Side-chain replacements in a minibinder against a DUF4440 domain-containing protein

The target is a DUF4440 domain-containing protein from Roseobacteraceae.

Target sequence: MRQHRWTHITLAACSAAAFGLGMALPAYADDAADEAAIKGLWQTYSTARVDADAETWLSLWDAEGIQMPPGIPARGFDVLQESVPKAFVPGAVTAMEIDPIDIEIAGDWAFSRGVYSSTRMRDGQEMELDGKFLTILKRQDDGTWKIYRDCFNSNN

Starting binder sequence: MAKSIYDLFAKNPAAAKDVAKKYLKENGLTIYDDEVIDQVARYLMEKYDLDDPEDFILLRRYVKKLLQ

Structure prediction before any mutation:
């Protein structure tokens, strides 16, 4: 009649799991929200470029931002504020697509790597460009993201 | 003077070639490698007051074709 005693031993072991409750969940950075914001930045970049909207395009830049384009020296935000309104001619860019293949978030910093394509009109001729980029983005005090370093070059 | 360098390339390629060749001569540049083609494209950016970096890419294409 000793076999009934084995069953009491197994019935008593149920309550240890309750101590895991009440611990705060890990406070992961909201990477999904940050990725969506950075993708939105690239959409605004493309739309502003096609619309020749220099003010909106410039608003995407950190005040200490540096552009590193092909063929010309790197230029800071103060130079961009001067040159971009002159360079953005209505109808000169008819399409732009940006594909941010990699977006990596590290606190107040992010980098985005990807490819772009655009269609240009020059003296009534349609010309297609495509290229690749690596961009560092900086989180602002208001939680928005801005371009801090932008390096790009053409495949063609 | 042409209104734009793109109009010059399209309508008068011989004159466009003369502009490029004058610059090459003035700078002692005789071998038309990629570095020289880039130099001509940057010169044209400055000469025609172009501030869009994507114009460099397009001008590089035109100059390369023009000097081939």

All structures here are computed, and every effect on binding is a prediction drawn from them, not a measurement.

1. The first mutant, D to W at position 52 of the binder, is a predicted regression from the starting design, which remains the template (the best design so far). D52, in a loop, forms salt bridges with target R49 and R122. Tryptophan cannot pair with these charges, which may be why the mutant has no reliable docked position.

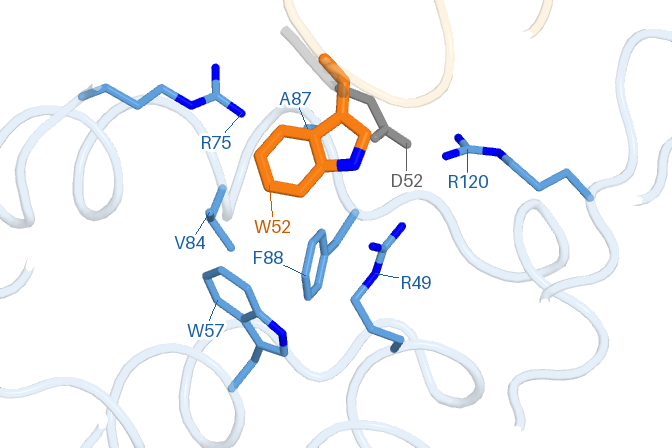
D to W at position 52, with the old side chain gray, the new one orange, and target residues, including R49, R75 and R120, blue. Throughout, dashed lines are the polar contacts of just the one model drawn; the description keeps to bonds found in a majority of the models.

2. With D to E at position 55 and I to F at position 57, the modeled association seems to deteriorate. In the template's helix 4, D55 pairs with target R122, and I57 rests against target P70 and S154. Either larger side chain might fit poorly, but the mutant's placement is too uncertain to tell. Neither is kept.

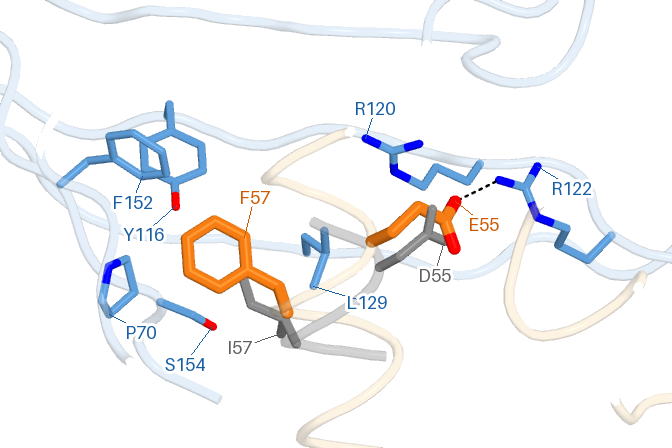
D to E at position 55 and I to F at position 57, near target P70, R122 and S154.

3. The mutant with D to H at position 51 is set against the template, and its predicted binding is superior. This loop residue keeps its backbone hydrogen bond to target R75 and trades a salt bridge with target K86 for packing against K86 and A87, suggesting that a ring suits this surface. Binder E54 gains a hydrogen bond to target S118 and binder F56 reaches target I72, although binder D52 loses target R122. The mutant becomes the template.

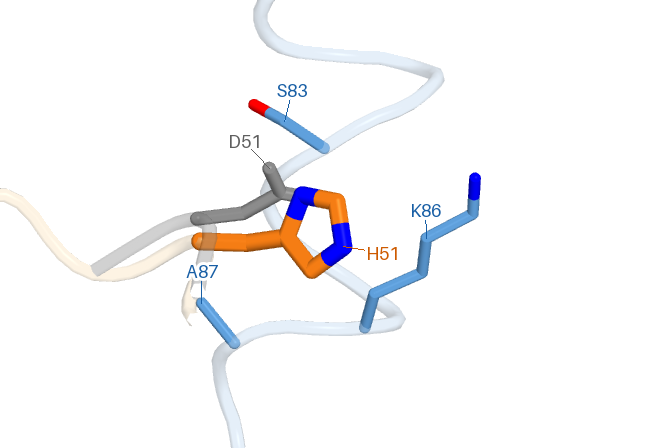
D to H at position 51, beside target S83, K86 and A87.

4. Replacing P with K at position 53, F with L at position 56 and Y with K at position 62 flags a large predicted affinity loss. In the template, these helix 4 residues cover a largely nonpolar set of target residues, including P69, P70, I72, M127 and F152. Lysines plausibly suit that surface badly, but no dependable complex emerges to separate the effects. The template stands.

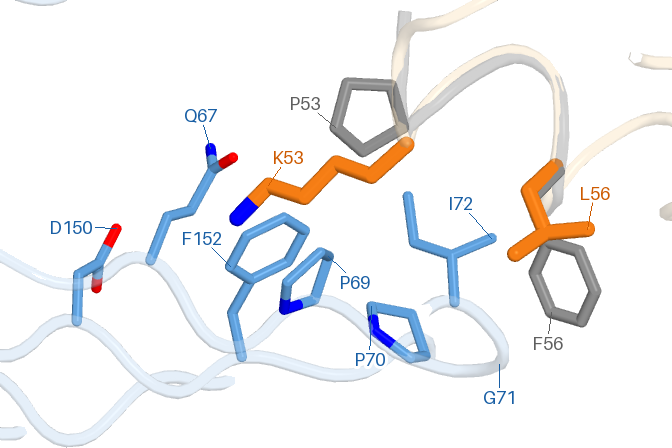
P to K at position 53 and F to L at position 56, laid onto the template's pose near target P69, P70 and I72.

5. For S to L at position 4, the prediction is essentially no change, and the template is retained. Neither side chain holds a steady target contact from this loop. A salt bridge appears between binder K11 and target D123, without evident benefit.

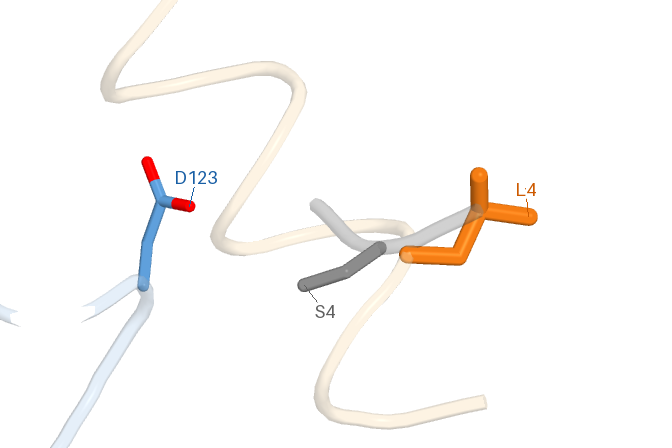
S to L at position 4, near target D123.

6. With D to M at position 7, E to F at position 54 and F to E at position 56, the modeled association deteriorates sharply. Removing binder D7 should relieve repulsion from target D123. However, binder E54's salt bridges to target R49 and R120 are forfeited, and a charge replaces the ring lying on target P70, G71 and I72. The mutant cannot be placed reliably and is dropped, with no single cause identified.

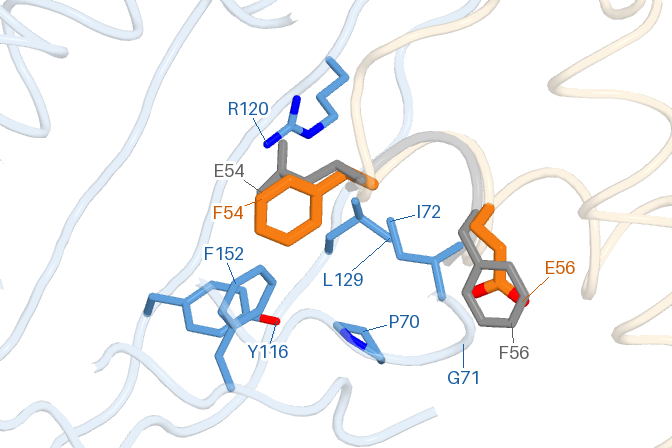
E to F at position 54 and F to E at position 56, near target P70, I72, Y116 and R120.

7. The mutant with D to N at position 52 and E to D at position 54 is predicted to be inferior to the template, which stays. N52 touches target A87 but lacks the old salt bridges to target R49 and R120. The shorter D54 keeps its own bridges to both arginines while losing target S118 and L129. Lost charge or lost reach could be responsible.

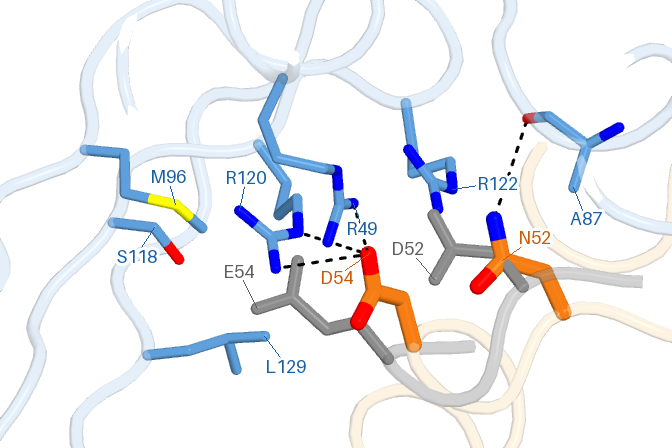
D to N at position 52 and E to D at position 54, near target R49, A87 and R120.

8. D to F at position 55 with F to G at position 56 signals a large loss of computed affinity, and the template stands. The binder gives up both an acid paired with target R122 and the ring covering target P70, G71 and I72. Glycine may also loosen helix 4, though the bound geometry is unresolved.

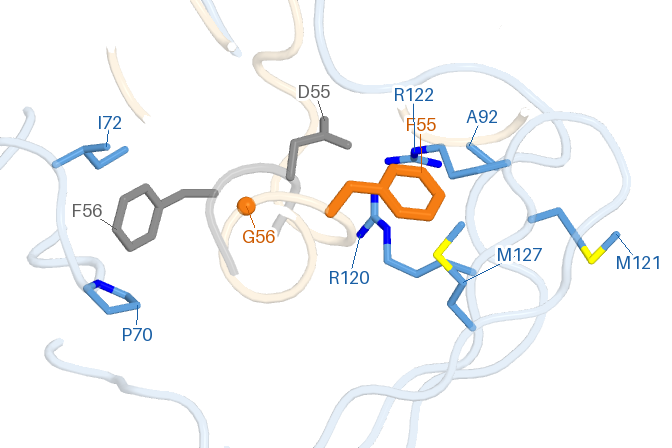
D to F at position 55 and F to G at position 56, laid onto the template's pose near target P70, I72 and R122.

9. The combination of Y to F at position 6, E to D at position 54 and Y to M at position 62 is a predicted improvement and becomes the template. In helix 1, F6 keeps target R122 and adds packing against target M127 and a backbone hydrogen bond to target Q125. D54 retains both salt bridges but loses the hydrogen bond to target S118, while M62 meets target M127 as the tyrosine did. The new contacts cluster at F6, but its contribution is not isolated.

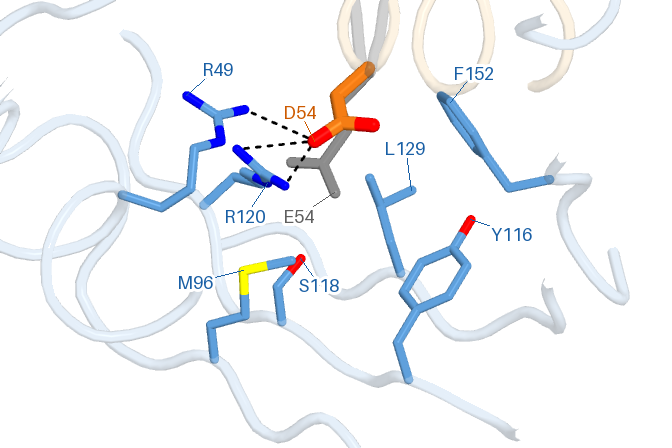
E to D at position 54, among target R49, S118, R120 and L129.

10. With D to Y at position 52, the modeled association weakens greatly, and the template is unchanged. Tyrosine lies against target S83 and A87 but abandons salt bridges with target R49, R120 and R122. As with tryptophan, an aromatic ring appears a poor substitute for a compact acid among these arginines.

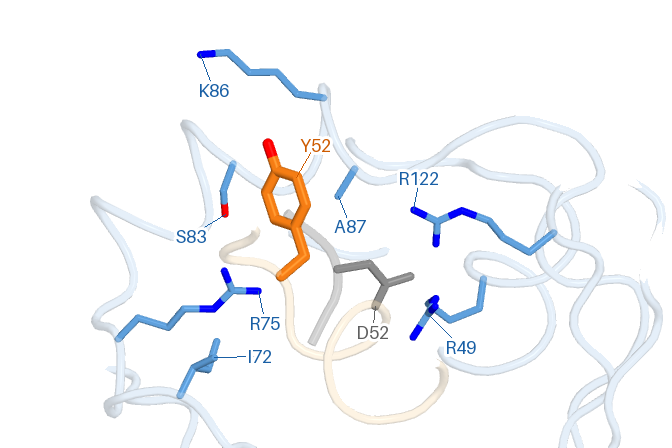
D to Y at position 52, near target R49, S83, A87 and R122.

11. Set against the template, the mutant with S to G at position 4, P to N at position 53 and L to A at position 58 has far inferior predicted binding and is discarded. G4 loses the hydrogen bond that serine now makes to target D123. N53 hydrogen-bonds to target Q67 and R75 but leaves target I72, and A58 keeps target M127 while losing R120 and L129. The new polar contacts apparently cannot repay these losses.

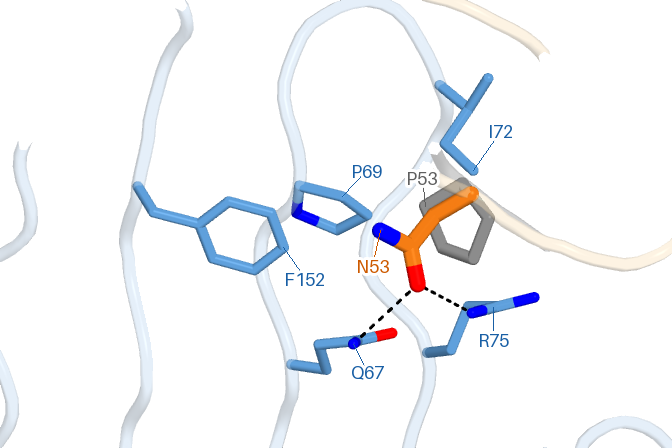
P to N at position 53, among target Q67, P69, I72 and R75.

12. F to R at position 6, P to F at position 53 and D to Q at position 55 together flag a steep fall in predicted affinity, and none is kept. Target R122 would face another positive charge while losing an acidic partner, and phenylalanine may crowd the proline's site at target P69, I72 and R75. Without a trustworthy bound model, both explanations are tentative.

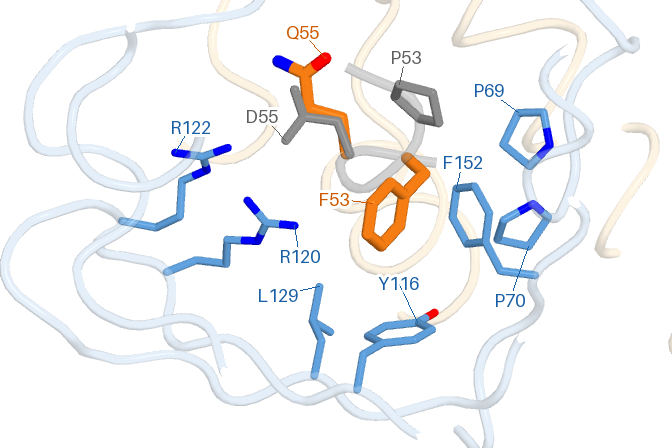
P to F at position 53 and D to Q at position 55, near target P69, R122 and F152.

13. D to S at position 52 with L to F at position 58 is a predicted regression, so the template stays. F58 gains target M121 and R122 but leaves target L129, while S52 holds no lasting contact. Losing the arginine salt bridges is a plausible cause, consistent with the other replacements of D52, though F58 may contribute.

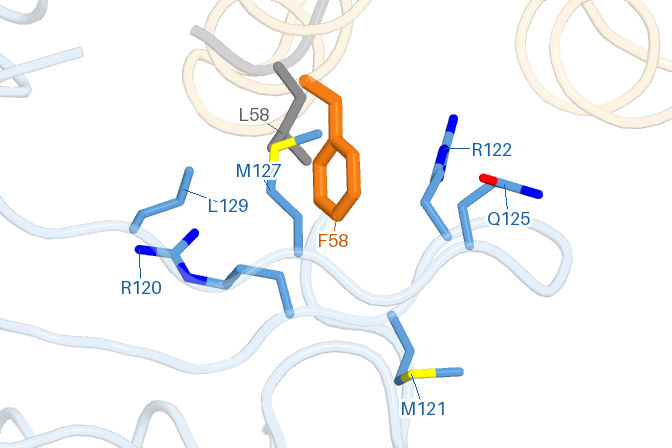
L to F at position 58, beside target R120, M121, R122 and M127.

14. With F to L at position 6 and D to N at position 55, the computed association seems to deteriorate, and both are set aside. Neither new residue engages the target steadily, whereas F6 contacts target R122, Q125 and M127, and D55 pairs with R122. That arginine may favor having both a ring and a carboxylate nearby.

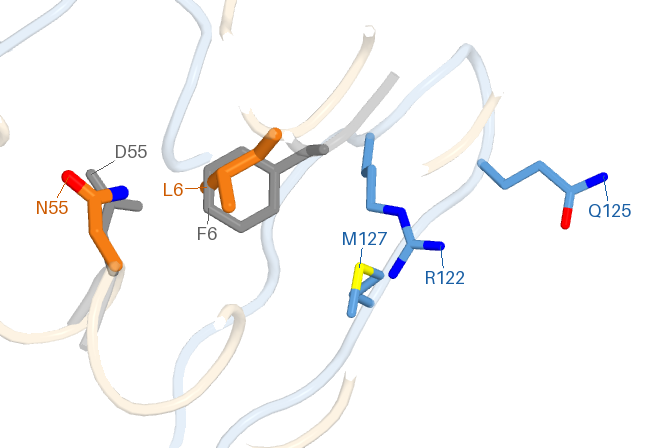
F to L at position 6 and D to N at position 55, near target R122, Q125 and M127.

15. The mutant with A to E at position 2 and S to K at position 4 shows superior predicted binding and becomes the template. E2, like the alanine, makes no stable target contact. K4 exchanges serine's hydrogen bond to target D123 for packing against it, and the backbones of binder I5 and F6 gain hydrogen bonds to the same residue. A positive charge may help settle this segment beside the aspartate, although K4 is not tested alone.

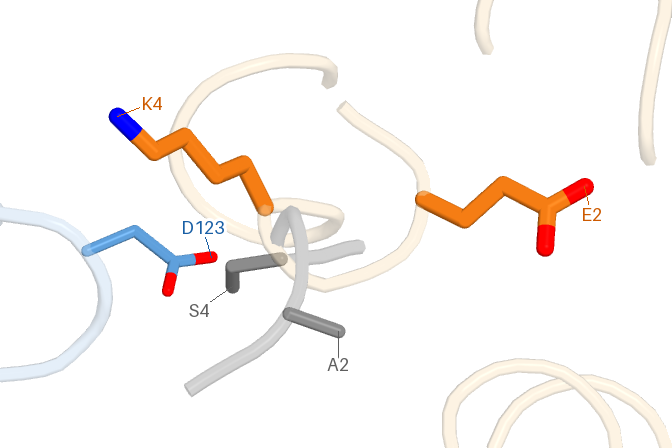
A to E at position 2 and S to K at position 4, with target D123.

16. F to L at position 56 flags a predicted affinity loss, and phenylalanine stays. The ring spans target P70, G71 and I72, whereas leucine reaches only G71, and binder R42 loses its hydrogen bond to that glycine's backbone. A broad, flat side chain seems to cover this target loop better than a branched one.

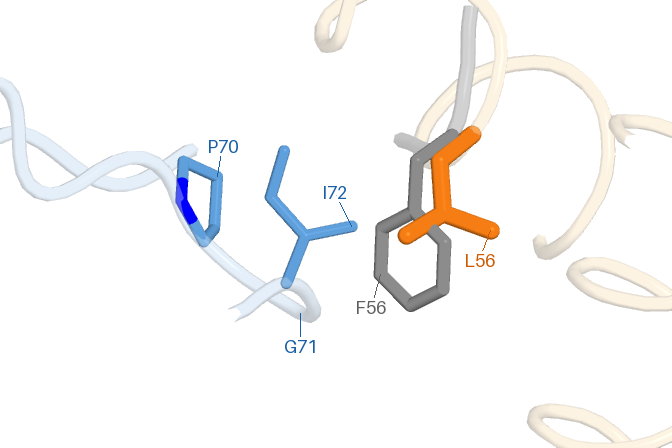
F to L at position 56, beside target P70, G71 and I72.

17. For E to D at position 26, no appreciable change is predicted, and the template is kept. This helix 2 position has no persistent target contact with either acid, so shortening it presumably matters little.

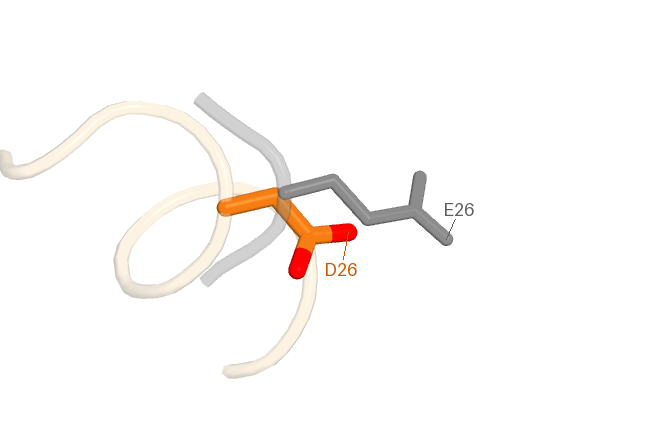
E to D at position 26, with no target residue close enough to draw.

18. With D to A at position 7 and D to W at position 54, the modeled association seems to improve, and both enter the template. W54 surrenders salt bridges with target R49 and R120, but keeps packing against R120 and L129, adds target Y116 and F152, and hydrogen-bonds to Y116. An indole, with its wide face and NH donor, plausibly suits this partly aromatic site. At position 7, a hydrogen bond to target Q125 gives way to a backbone bond to target D123, so the credit may be shared.

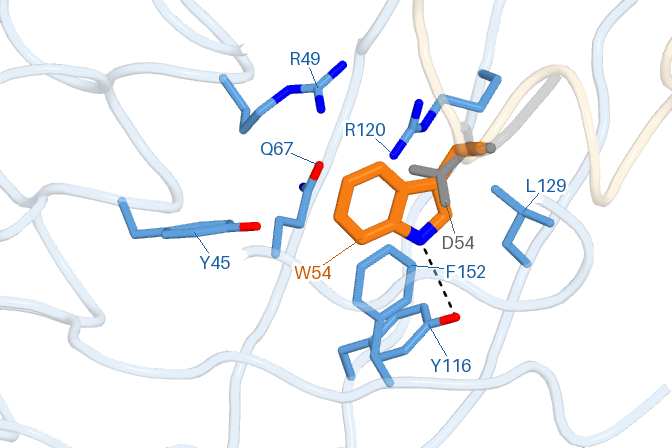
D to W at position 54, among target Y116, R120, L129 and F152.

19. The mutant with K to L at position 4 and F to N at position 56 is predicted to be far inferior to the template and is not adopted. L4 still lies against target D123, but N56 only grazes target P70, G71 and I72, and binder H51 loses its backbone bond to target R75. Lost aromatic coverage would agree with mutant 16, though lysine's missing charge may also matter.

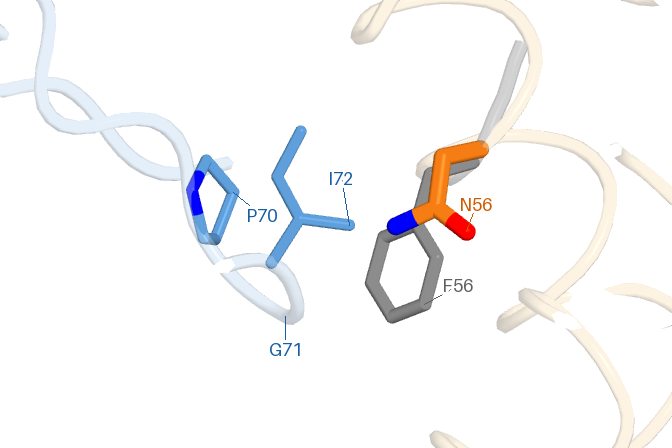
F to N at position 56, near target P70, G71 and I72.

The best design overall is mutant 18, which differs from the start by E2, K4, F6, A7, H51, W54 and M62. It is predicted to bind far better than the starting design, and its interface is modeled with confidence.

Final binder sequence: MEKKIFALFAKNPAAAKDVAKKYLKENGLTIYDDEVIDQVARYLMEKYDLHDPWDFILLRRMVKKLLQ

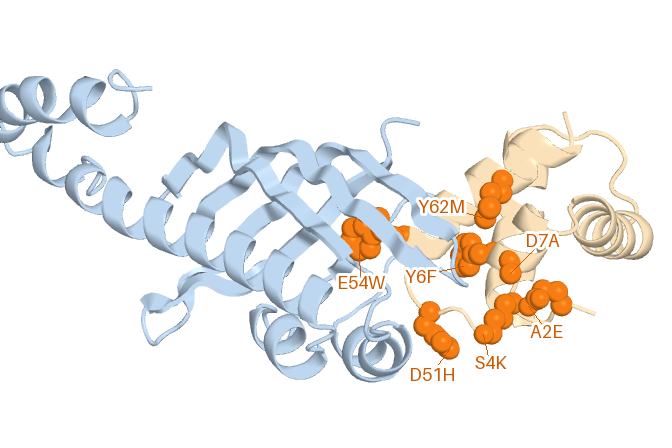
The whole final complex, with the target pale blue, the binder pale orange and side chains that differ from the start as orange spheres.

The predictions favor an interface carried by binder helix 4 and the loop before it. Small acids at binder positions 52 and 55 meet the target's arginines R49, R120 and R122. Histidine at 51 lies against target K86 and A87, and phenylalanine at 56 covers the target loop from P70 to I72. Position 54 need not be acidic, since tryptophan there reaches target Y116 and F152. Binder P53, I57 and L58 supply nonpolar packing, while K4, F6 and A7 form a second patch around target D123. Evidence is most direct for positions 51, 52 and 56, as the other preferences rest on combined replacements.

The predictions disfavor neutral or bulky residues at 52 and smaller or polar ones at 56. Less certainly, they also argue against replacing P53 or D55, resizing I57 or L58, and removing the ring at position 6.